# Antibody Fv variants against a Bacillaceae PqqD family protein

Target, a PqqD family protein from Bacillaceae: MLLNEELARDCFYQVNKENTCKELNSQMYIWNQQNNTYYKIGEIGTVIWEYCKYPISEQQIVAMLMEDYEVSKEECEQQVEYFLAELLADNLLVKVDLKGCLE

Starting Fv (VH and VL, each numbered sequentially): VH: EVQLVQSGAEVKKPGSSVKVSCKASGGTFRNYAISWVRQAPGQGLEWMGGINILFGTTNYAQKFQGRVTITADESTSTAYMELSSLRSEDTAVYYCARGRNLLAWFLFASWGQGTLVTVSS VL: NFMLTQPHSVSESPGKTVTISCTRSSGSEEFDFVYWYQQRPGSAPTTVIYRINERPSGVPDRFSGSIDSSSNSASLTISGLKTEDEADYYCQSLDFSLDAAVFGGGTKLTVL

Modelled complex:
Amino acid sequence: MLLNEELARDCFYQVNKENTCKELNSQMYIWNQQNNTYYKIGEIGTVIWEYCKYPISEQQIVAMLMEDYEVSKEECEQQVEYFLAELLADNLLVKVDLKGCLE
Amino acid sequence: EVQLVQSGAEVKKPGSSVKVSCKASGGTFRNYAISWVRQAPGQGLEWMGGINILFGTTNYAQKFQGRVTITADESTSTAYMELSSLRSEDTAVYYCARGRNLLAWFLFASWGQGTLVTVSS
Amino acid sequence: NFMLTQPHSVSESPGKTVTISCTRSSGSEEFDFVYWYQQRPGSAPTTVIYRINERPSGVPDRFSGSIDSSSNSASLTISGLKTEDEADYYCQSLDFSLDAAVFGGGTKLTVL
């Protein structure tokens, strides 16, 4: 069975701690100093961001969101996948270095 | 490259409503943040509001709260802006604009060609 | 809550350098975010400067931007002026308290 390789590919994520969080009027913004850009992550995005303060998998994020929000599993998985991809693209989120995960 | 194509010019009477469309191509529509910006004749740019399509959340400028509704239809990759209770001072060119990405919504990277809405009796 | 003030017009000769200012009226937050748009007559705006001094693909490097946070001001500088640079220019920032994009009043650049 190749389960270990699949688990290694399903890596954990964590916020990029080099970014500065800024909350203004109940809205969360992230300042990325490398890009000199503000990113508005919104109310649902703030919840996901808070989960990612410690290493967490996509599956764990989905499970936690479904406990608090009325959403189908399929829709939640798509929203989380797309949201994490946006965070990764602009270095707001990083993959956690676990042996076998970086490949 | 993202392209935004808007619906054609409209002439409206005071008190009526207008709905302008903005069809997007060249990317993944669900990851767009679409804003609406208007420009009255001879005037500057004025932000009206926007939509985060992935989460379906909207945000409106205080001046337009209660009169503007912004929606999106993922099946047609089209965003809409509807402005109700039209007045003559609502005569303007209405632009849709795409944020650089979903989260940097206020970095307007792509603009539609504009839609002239004329409100006259 | 704040306003962005630009000069109504500026003019300069081809080949020269022009600077267009953008001043924030007030605010408690650091002034570290400004974008610049060009709008030619009859056309939609286009982005010429991201953030402080980053250009989209296709924008010449003779367009540059700067911000002086201590004076609540930003500048768009266009060197080697060409007649096709004649347009209206808008600065834009974000008002965090209103969660709203804020545009300056615009500056008409004339190339004589």
């Amino acid at each position: 069975m190749l389960l270990n390789e699949e688990l290694a590919r399903d890596c954990f994520y964590q916020v990029n701690k080099e970014n500065t969080c800024k909350e203004l009027n109940s809205q969360m913004y992230i300042w990325n100093q490398q890009n000199n850009t503000y990113y508005k992550i919104g109310e649902i995005g703030t919840v996901i961001w808070e989960y990612c303060k410690y290493p967490i998998s996509e599956q764990q994020i989905v499970a936690m969101l479904m406990e608090d929000y009325e959403v189908s599993k399929e829709e939640c998985e798509q929203q989380v996948e797309y949201f994490l991809a946006e965070l990764l693209a602009d270095n707001l989120l990083v993959k956690v270095d676990l042996k076998g995960c970086l490949e | 490259e993202v392209q935004l194509v808007q619906s054609g010019a409209e002439v409206k009477k005071p008190g009526s409503s207008v709905k302008v469309s903005c069809k997007a191509s060249g990317g993944t529509f669900r990851n767009y943040a679409i804003s609406w910006v208007r420009q009255a004749p001879g005037q500057g740019l004025e932000w009206m509001g926007g939509i985060n399509i992935l989460f379906g959340t909207t945000n409106y400028a205080q001046k337009f709260q209660g009169r503007v509704t912004i929606t999106a239809d993922e099946s047609t990759s089209t965003a809409y802006m509807e402005l109700s209770s039209l007045r003559s001072e609502d005569t303007a060119v209405y632009y849709c604009a795409r944020g650089r990405n979903l989260l940097a919504w206020f970095l307007f990277a792509s603009w539609g060609q504009g839609t002239l809405v004329t409100v006259s009796s | 809550n704040f306003m962005l003030t630009q000069p109504h017009s500026v003019s300069e000769s081809p080949g020269k350098t022009v600077t267009i200012s953008c001043t924030r009226s007030s605010g408690s937050e650091e002034f570290d975010f400004v974008y610049w748009y060009q709008q030619r007559p009859g056309s939609a705006p286009t982005t010429v400067i991201y953030r402080i001094n980053e250009r989209p693909s296709g924008v010449p490097d003779r367009f540059s931007g700067s911000i002086d946070s201590s004076s609540n001001s930003a500048s768009l500088t266009i060197s080697g002026l060409k007649t096709e640079d004649e347009a209206d220019y808008y600065c834009q920032s974000l008002d965090f308290s209103l969660d709203a994009a804020v545009f300056g009043g615009g500056t008409k650049l004339t190339v004589l």

Every structure and outcome below was computed, and none was measured experimentally.

## Step 1: VH I53P and VL F33V

VH I53 in CDR-H2 had no consistent target contact, while VL F33 in CDR-L1 lay against target Y38. Predicted binding strength for the variant was higher than for the starting design, and it became the template.

VH P53 also lacked a consistent contact, but VL V33 touched both target W31 and Y38. VH N101 and L103 gained contacts with target E86, while VH N31 lost its hydrogen bond there and some packing on target T37 and Y38 disappeared. The smaller valine may have fitted the aromatic pair better, or proline may have steadied CDR-H2.

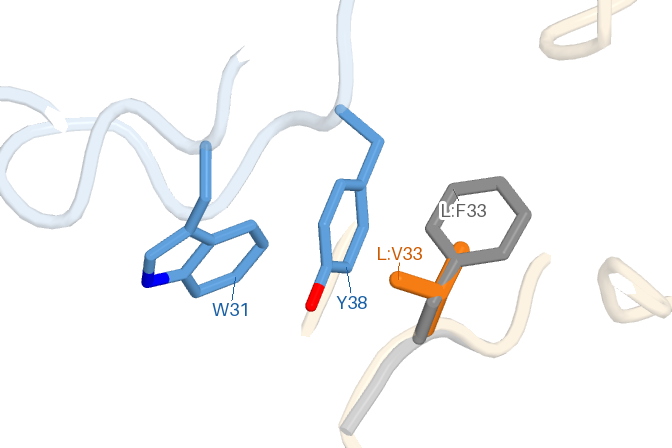
VL F33V beside target W31 and Y38, with the old side chain gray, the new one orange and the target blue. In every panel, a dashed line is a polar contact in that particular model; some don't hold up in repeat predictions, and the text doesn't count them.

## Step 2: VH L103I and VL I52Y

VH L103 in CDR-H3 touched target Y39, F83 and E86 and shared a backbone hydrogen bond with K40. VL I52 in CDR-L2 grazed target N36. With these edits, the complex was predicted to be far less stable, and the template was kept.

No reliable pose emerged. Isoleucine's branch near the backbone may have disturbed the pairing with target K40, or tyrosine may have been too bulky.

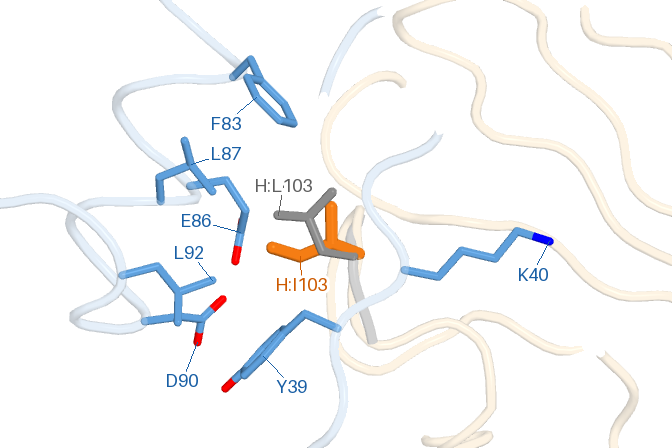
VH L103I among target Y39, K40, F83 and E86.

## Step 3: VH T28W and VL D32W

VH T28 in CDR-H1 rested on target Y82, and VL D32 in CDR-L1 on target W31. The edits sharply decreased predicted affinity and were dropped.

The Fv could not be placed with confidence. Both small residues already adjoined aromatic rings, so either site may have lacked room for tryptophan.

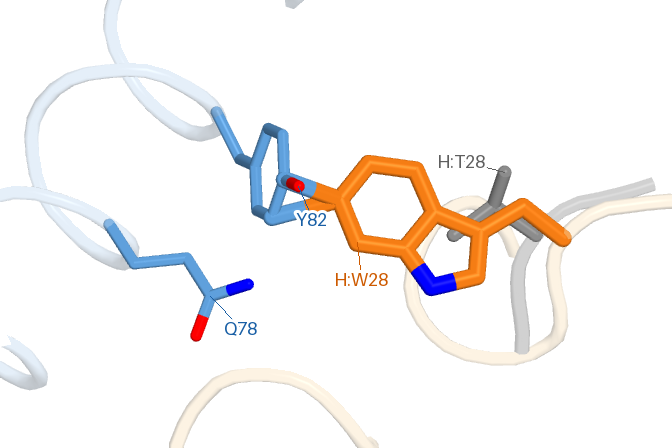
VH T28W near target Q78 and Y82.

## Step 4: VH R30K and VH L102R

VH R30 in CDR-H1 engaged a target helix through a salt bridge with E75, a hydrogen bond to Q78 and packing against Y82. VH L102 in CDR-H3 touched target E86. The edits rendered the Fv much less potent in predicted binding, so the template stood.

The new contacts were uncertain. Lysine keeps the charge but lacks arginine's reach and flat hydrogen-bonding group, which may have mattered. Placing a positive charge near target E86 did not rescue the pair.

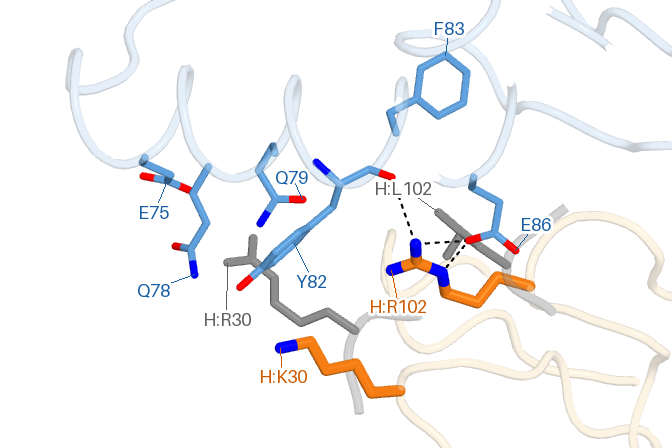
VH L102R and R30K with target E75, Q78, Y82 and E86.

## Step 5: VH L54I and VL E29S

VH L54 in CDR-H2 nestled among target Q79, Y82 and F83, with a backbone hydrogen bond to Q79. VL E29 in CDR-L1 formed a salt bridge with target K22. Computed binding strength was far lower than for the template, and neither edit was kept.

No dependable binding mode was found. A poorer fit against the helix, the loss of the salt bridge, or both could have been responsible.

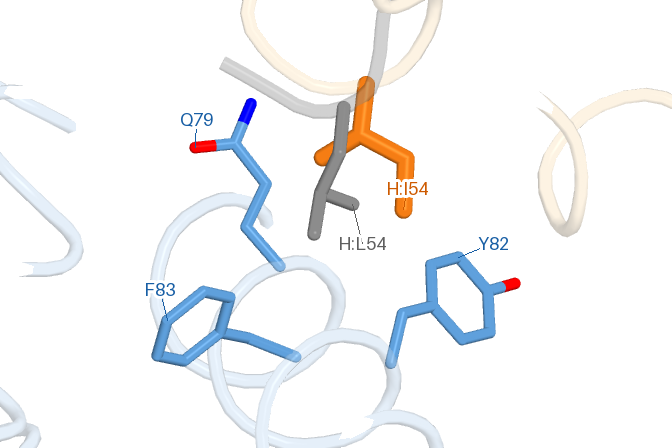
VH L54I beside target Q79, Y82 and F83.

## Step 6: VH F55P and VH N101S

VH F55 in CDR-H2 covered target I44, Q79 and F83, and VH N101 in CDR-H3 hydrogen-bonded to target E86 and D90. Once the Fv acquired these edits, the modelled complex was far less stable. The template was retained.

The pose was unresolved. Proline probably could not cover the hydrophobic patch, and serine may have been too short to reach both carboxylates.

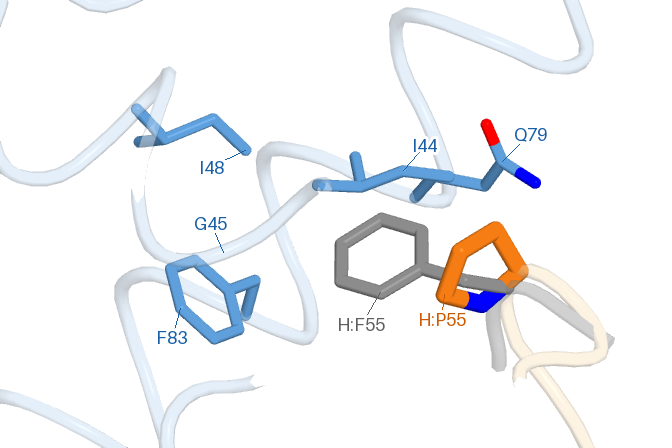
VH F55P laid onto the template's pose, with target I44, Q79 and F83.

## Step 7: VH R30K and VH L54F

Both original residues met the same target helix, VH R30 at E75, Q78 and Y82, and VH L54 at Q79, Y82 and F83. The edits greatly reduced expected affinity and were set aside.

No trustworthy pose was obtained. Phenylalanine may have crowded the helix, although VH R30K, shared with step 4 and never tried alone, could have explained both results.

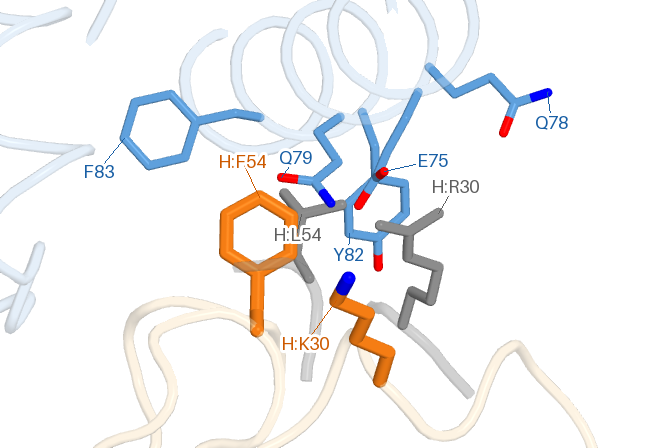
VH L54F and R30K along target E75, Q78, Q79, Y82 and F83.

## Step 8: VH F55K and VH L103T

VH F55 and L103 both touched target F83, with the former also reaching I44 and the latter Y39. The edits left the Fv a much weaker predicted binder, and the template was unchanged.

Its placement was unreliable. A charged lysine and a small polar threonine would both be expected to pack poorly on this largely hydrophobic surface.

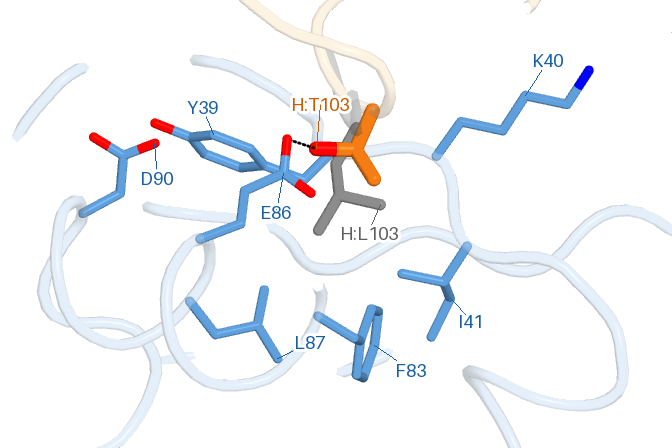
VH L103T with target Y39, K40, I41, F83 and E86.

## Step 9: VH N101L and VH W105P

In CDR-H3, VH N101 bonded to target E86 and D90, while VH W105 leaned on target K40. Modelled binding strength fell far below the template's, and the pair was discarded.

No contacts could be assigned confidently. Leucine's side chain cannot donate hydrogen bonds, and proline removes a broad ring while constraining the backbone. Either change could have been costly.

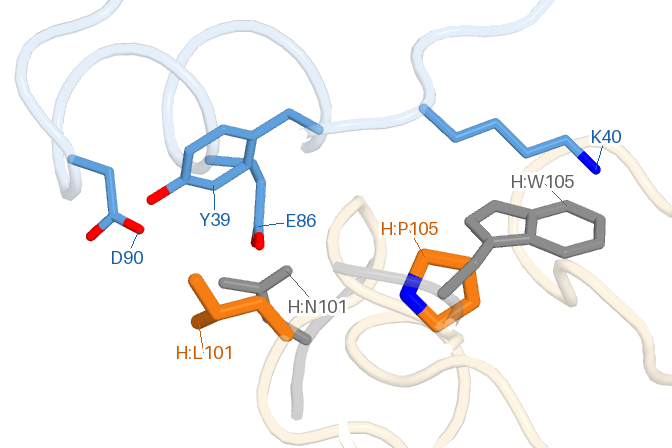
VH N101L and W105P near target Y39, K40, E86 and D90.

## Step 10: VL I52N and VL F96E

VL I52 brushed target N36, whereas VL F96 in CDR-L3 sat against target K22, Y29 and Y38. With both edits, the complex was expected to be much less stable, so the template stayed.

The prediction gave no clear pose. Lost aromatic packing against the tyrosines seemed the likelier cause, despite glutamate's chance to pair with target K22, but the edits were not separated.

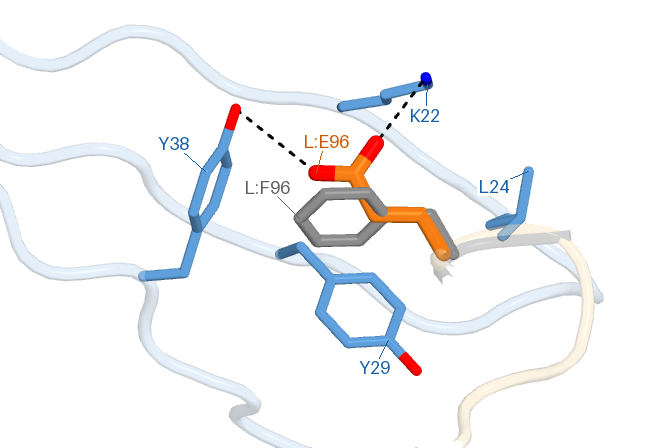
VL F96E among target K22, L24, Y29 and Y38.

## Step 11: VL D32M and VL R51S

VL D32 touched target W31. VL R51 in CDR-L2 lay along target N35 and N36, hydrogen-bonding to T37 and the N35 backbone. The edits increased predicted affinity, and this variant became the template.

VL M32 made no lasting contact, and VL S51 only skimmed target N35 and N36. However, VL F31 gained packing against target W31 and a backbone hydrogen bond to Y38, while VH T28 lost touch with target Y82. Together the edits may have let CDR-L1 settle more closely onto the target's strands.

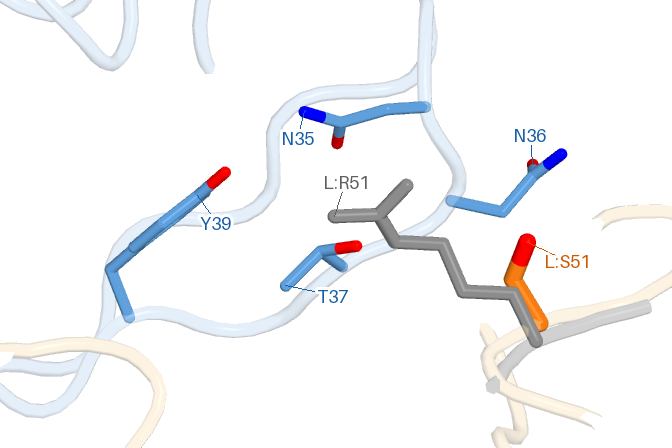
VL R51S beside target N35, N36, T37 and Y39.

## Step 12: VL V33F and VL S51R

VL V33 contacted target W31 and Y38, and VL S51 lightly met target N35 and N36. Restoring the starting residues rendered the Fv far less potent in modelled binding, so the step 11 template was kept.

No convincing pose resulted. The added bulk may have displaced VL F31. Because the starting design accommodated both residues, their effect probably depended on the surrounding sequence.

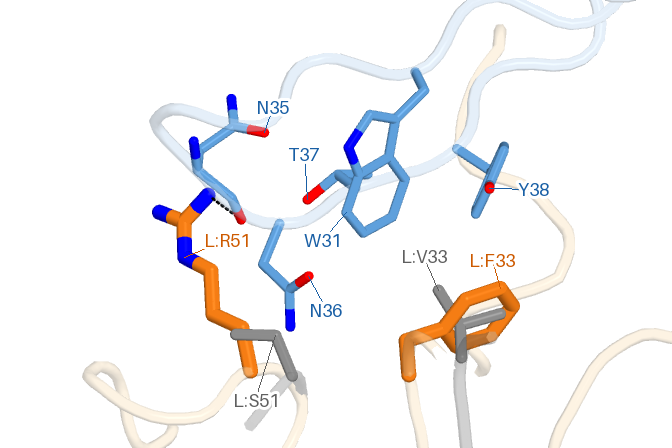
VL V33F and S51R with target W31, N35, N36, T37 and Y38.

## Step 13: VH F55Y and VL S97K

VH F55 lay on target I44, Q79 and F83, and VL S97 in CDR-L3 made a backbone hydrogen bond to target N25. Predicted binding was much weaker than for the template, and both edits were dropped.

The binding geometry was uncertain. Tyrosine may have buried a hydroxyl without a partner, or lysine may have disturbed CDR-L3.

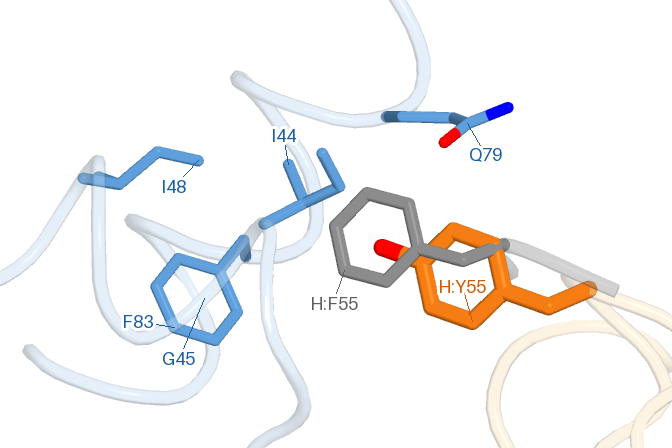
VH F55Y near target I44, G45, I48, Q79 and F83.

## Step 14: VH L54I and VL D99K

VH L54 fitted against target Q79, Y82 and F83. VL D99 in CDR-L3 had a hydrogen bond to target Y29 and a salt bridge with K40. With these edits, the computed complex was far less stable, and the template remained.

There was no reliable pose to inspect. The reversed charge probably repelled target K40, but VH L54I, also present in step 5, may have contributed.

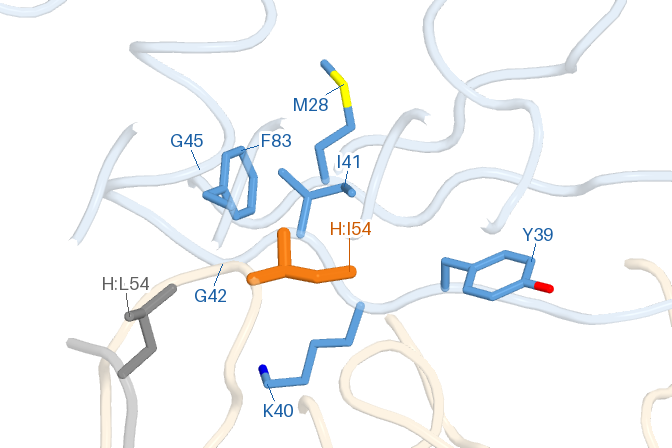
The VH L54I variant laid onto the template's pose, with target Y39, K40, I41 and F83.

## Step 15: VH R30H and VL F31I

VH R30 engaged target E75, Q78 and Y82. VL F31 touched target T20, W31 and Y38, with a backbone hydrogen bond to Y38. The edits greatly decreased predicted affinity and were not carried forward.

VH H30 retained only target Y82, and VL I31 only target W31. The lost salt bridge, hydrogen bonds and packing likely explained the drop, though each edit's share was unknown.

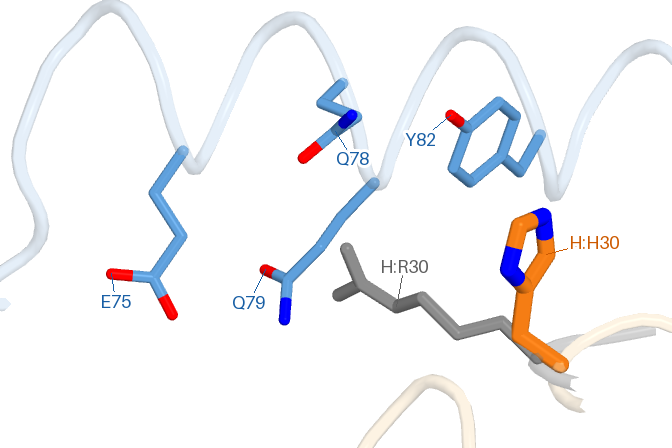
VH R30H beside target E75, Q78, Q79 and Y82.

## Final design

The step 11 template ranked best overall, carrying VH I53P with VL D32M, F33V and R51S. Its predicted binding was far stronger than the starting design's, and its interface was modelled with moderate confidence.

Final Fv: VH: EVQLVQSGAEVKKPGSSVKVSCKASGGTFRNYAISWVRQAPGQGLEWMGGINPLFGTTNYAQKFQGRVTITADESTSTAYMELSSLRSEDTAVYYCARGRNLLAWFLFASWGQGTLVTVSS VL: NFMLTQPHSVSESPGKTVTISCTRSSGSEEFMVVYWYQQRPGSAPTTVIYSINERPSGVPDRFSGSIDSSSNSASLTISGLKTEDEADYYCQSLDFSLDAAVFGGGTKLTVL

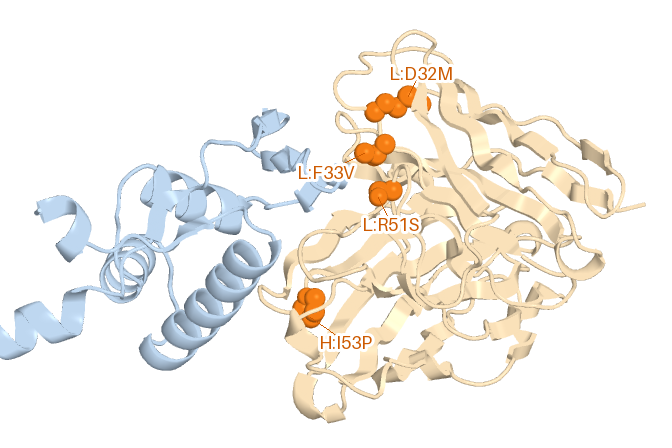
The final complex, with the target pale blue, the Fv pale orange and side chains that differ from the start as orange spheres.

## What this target wants from a binder

Because all edits came in pairs, preferences at single positions remained inferences. In VH, the predictions favored hydrophobic L54, F55 and L103 around target F83, with L103 also pairing with the backbone of target K40 and W105 resting on that lysine. They favored hydrogen-bond donors for the acidic helix: VH R30 for target E75 and Q78, and VH N101 for target E86 and D90.

On the target's strands, they favored aromatic VL F31 and F96 around target Y38, and acidic VL D99 opposite target K40. Compact VL V33 and S51, with uncharged VL M32, accompanied the best predicted binding, even though serine gave up direct hydrogen bonds.

The predictions disfavored variants that put charged or polar groups on the hydrophobic patches, removed salt bridges, replaced contacting aromatics with proline, or added bulk at VL 33 and 51. Even conservative edits such as VH R30K, L54I, F55Y and L103I appeared only in variants predicted to bind far more weakly.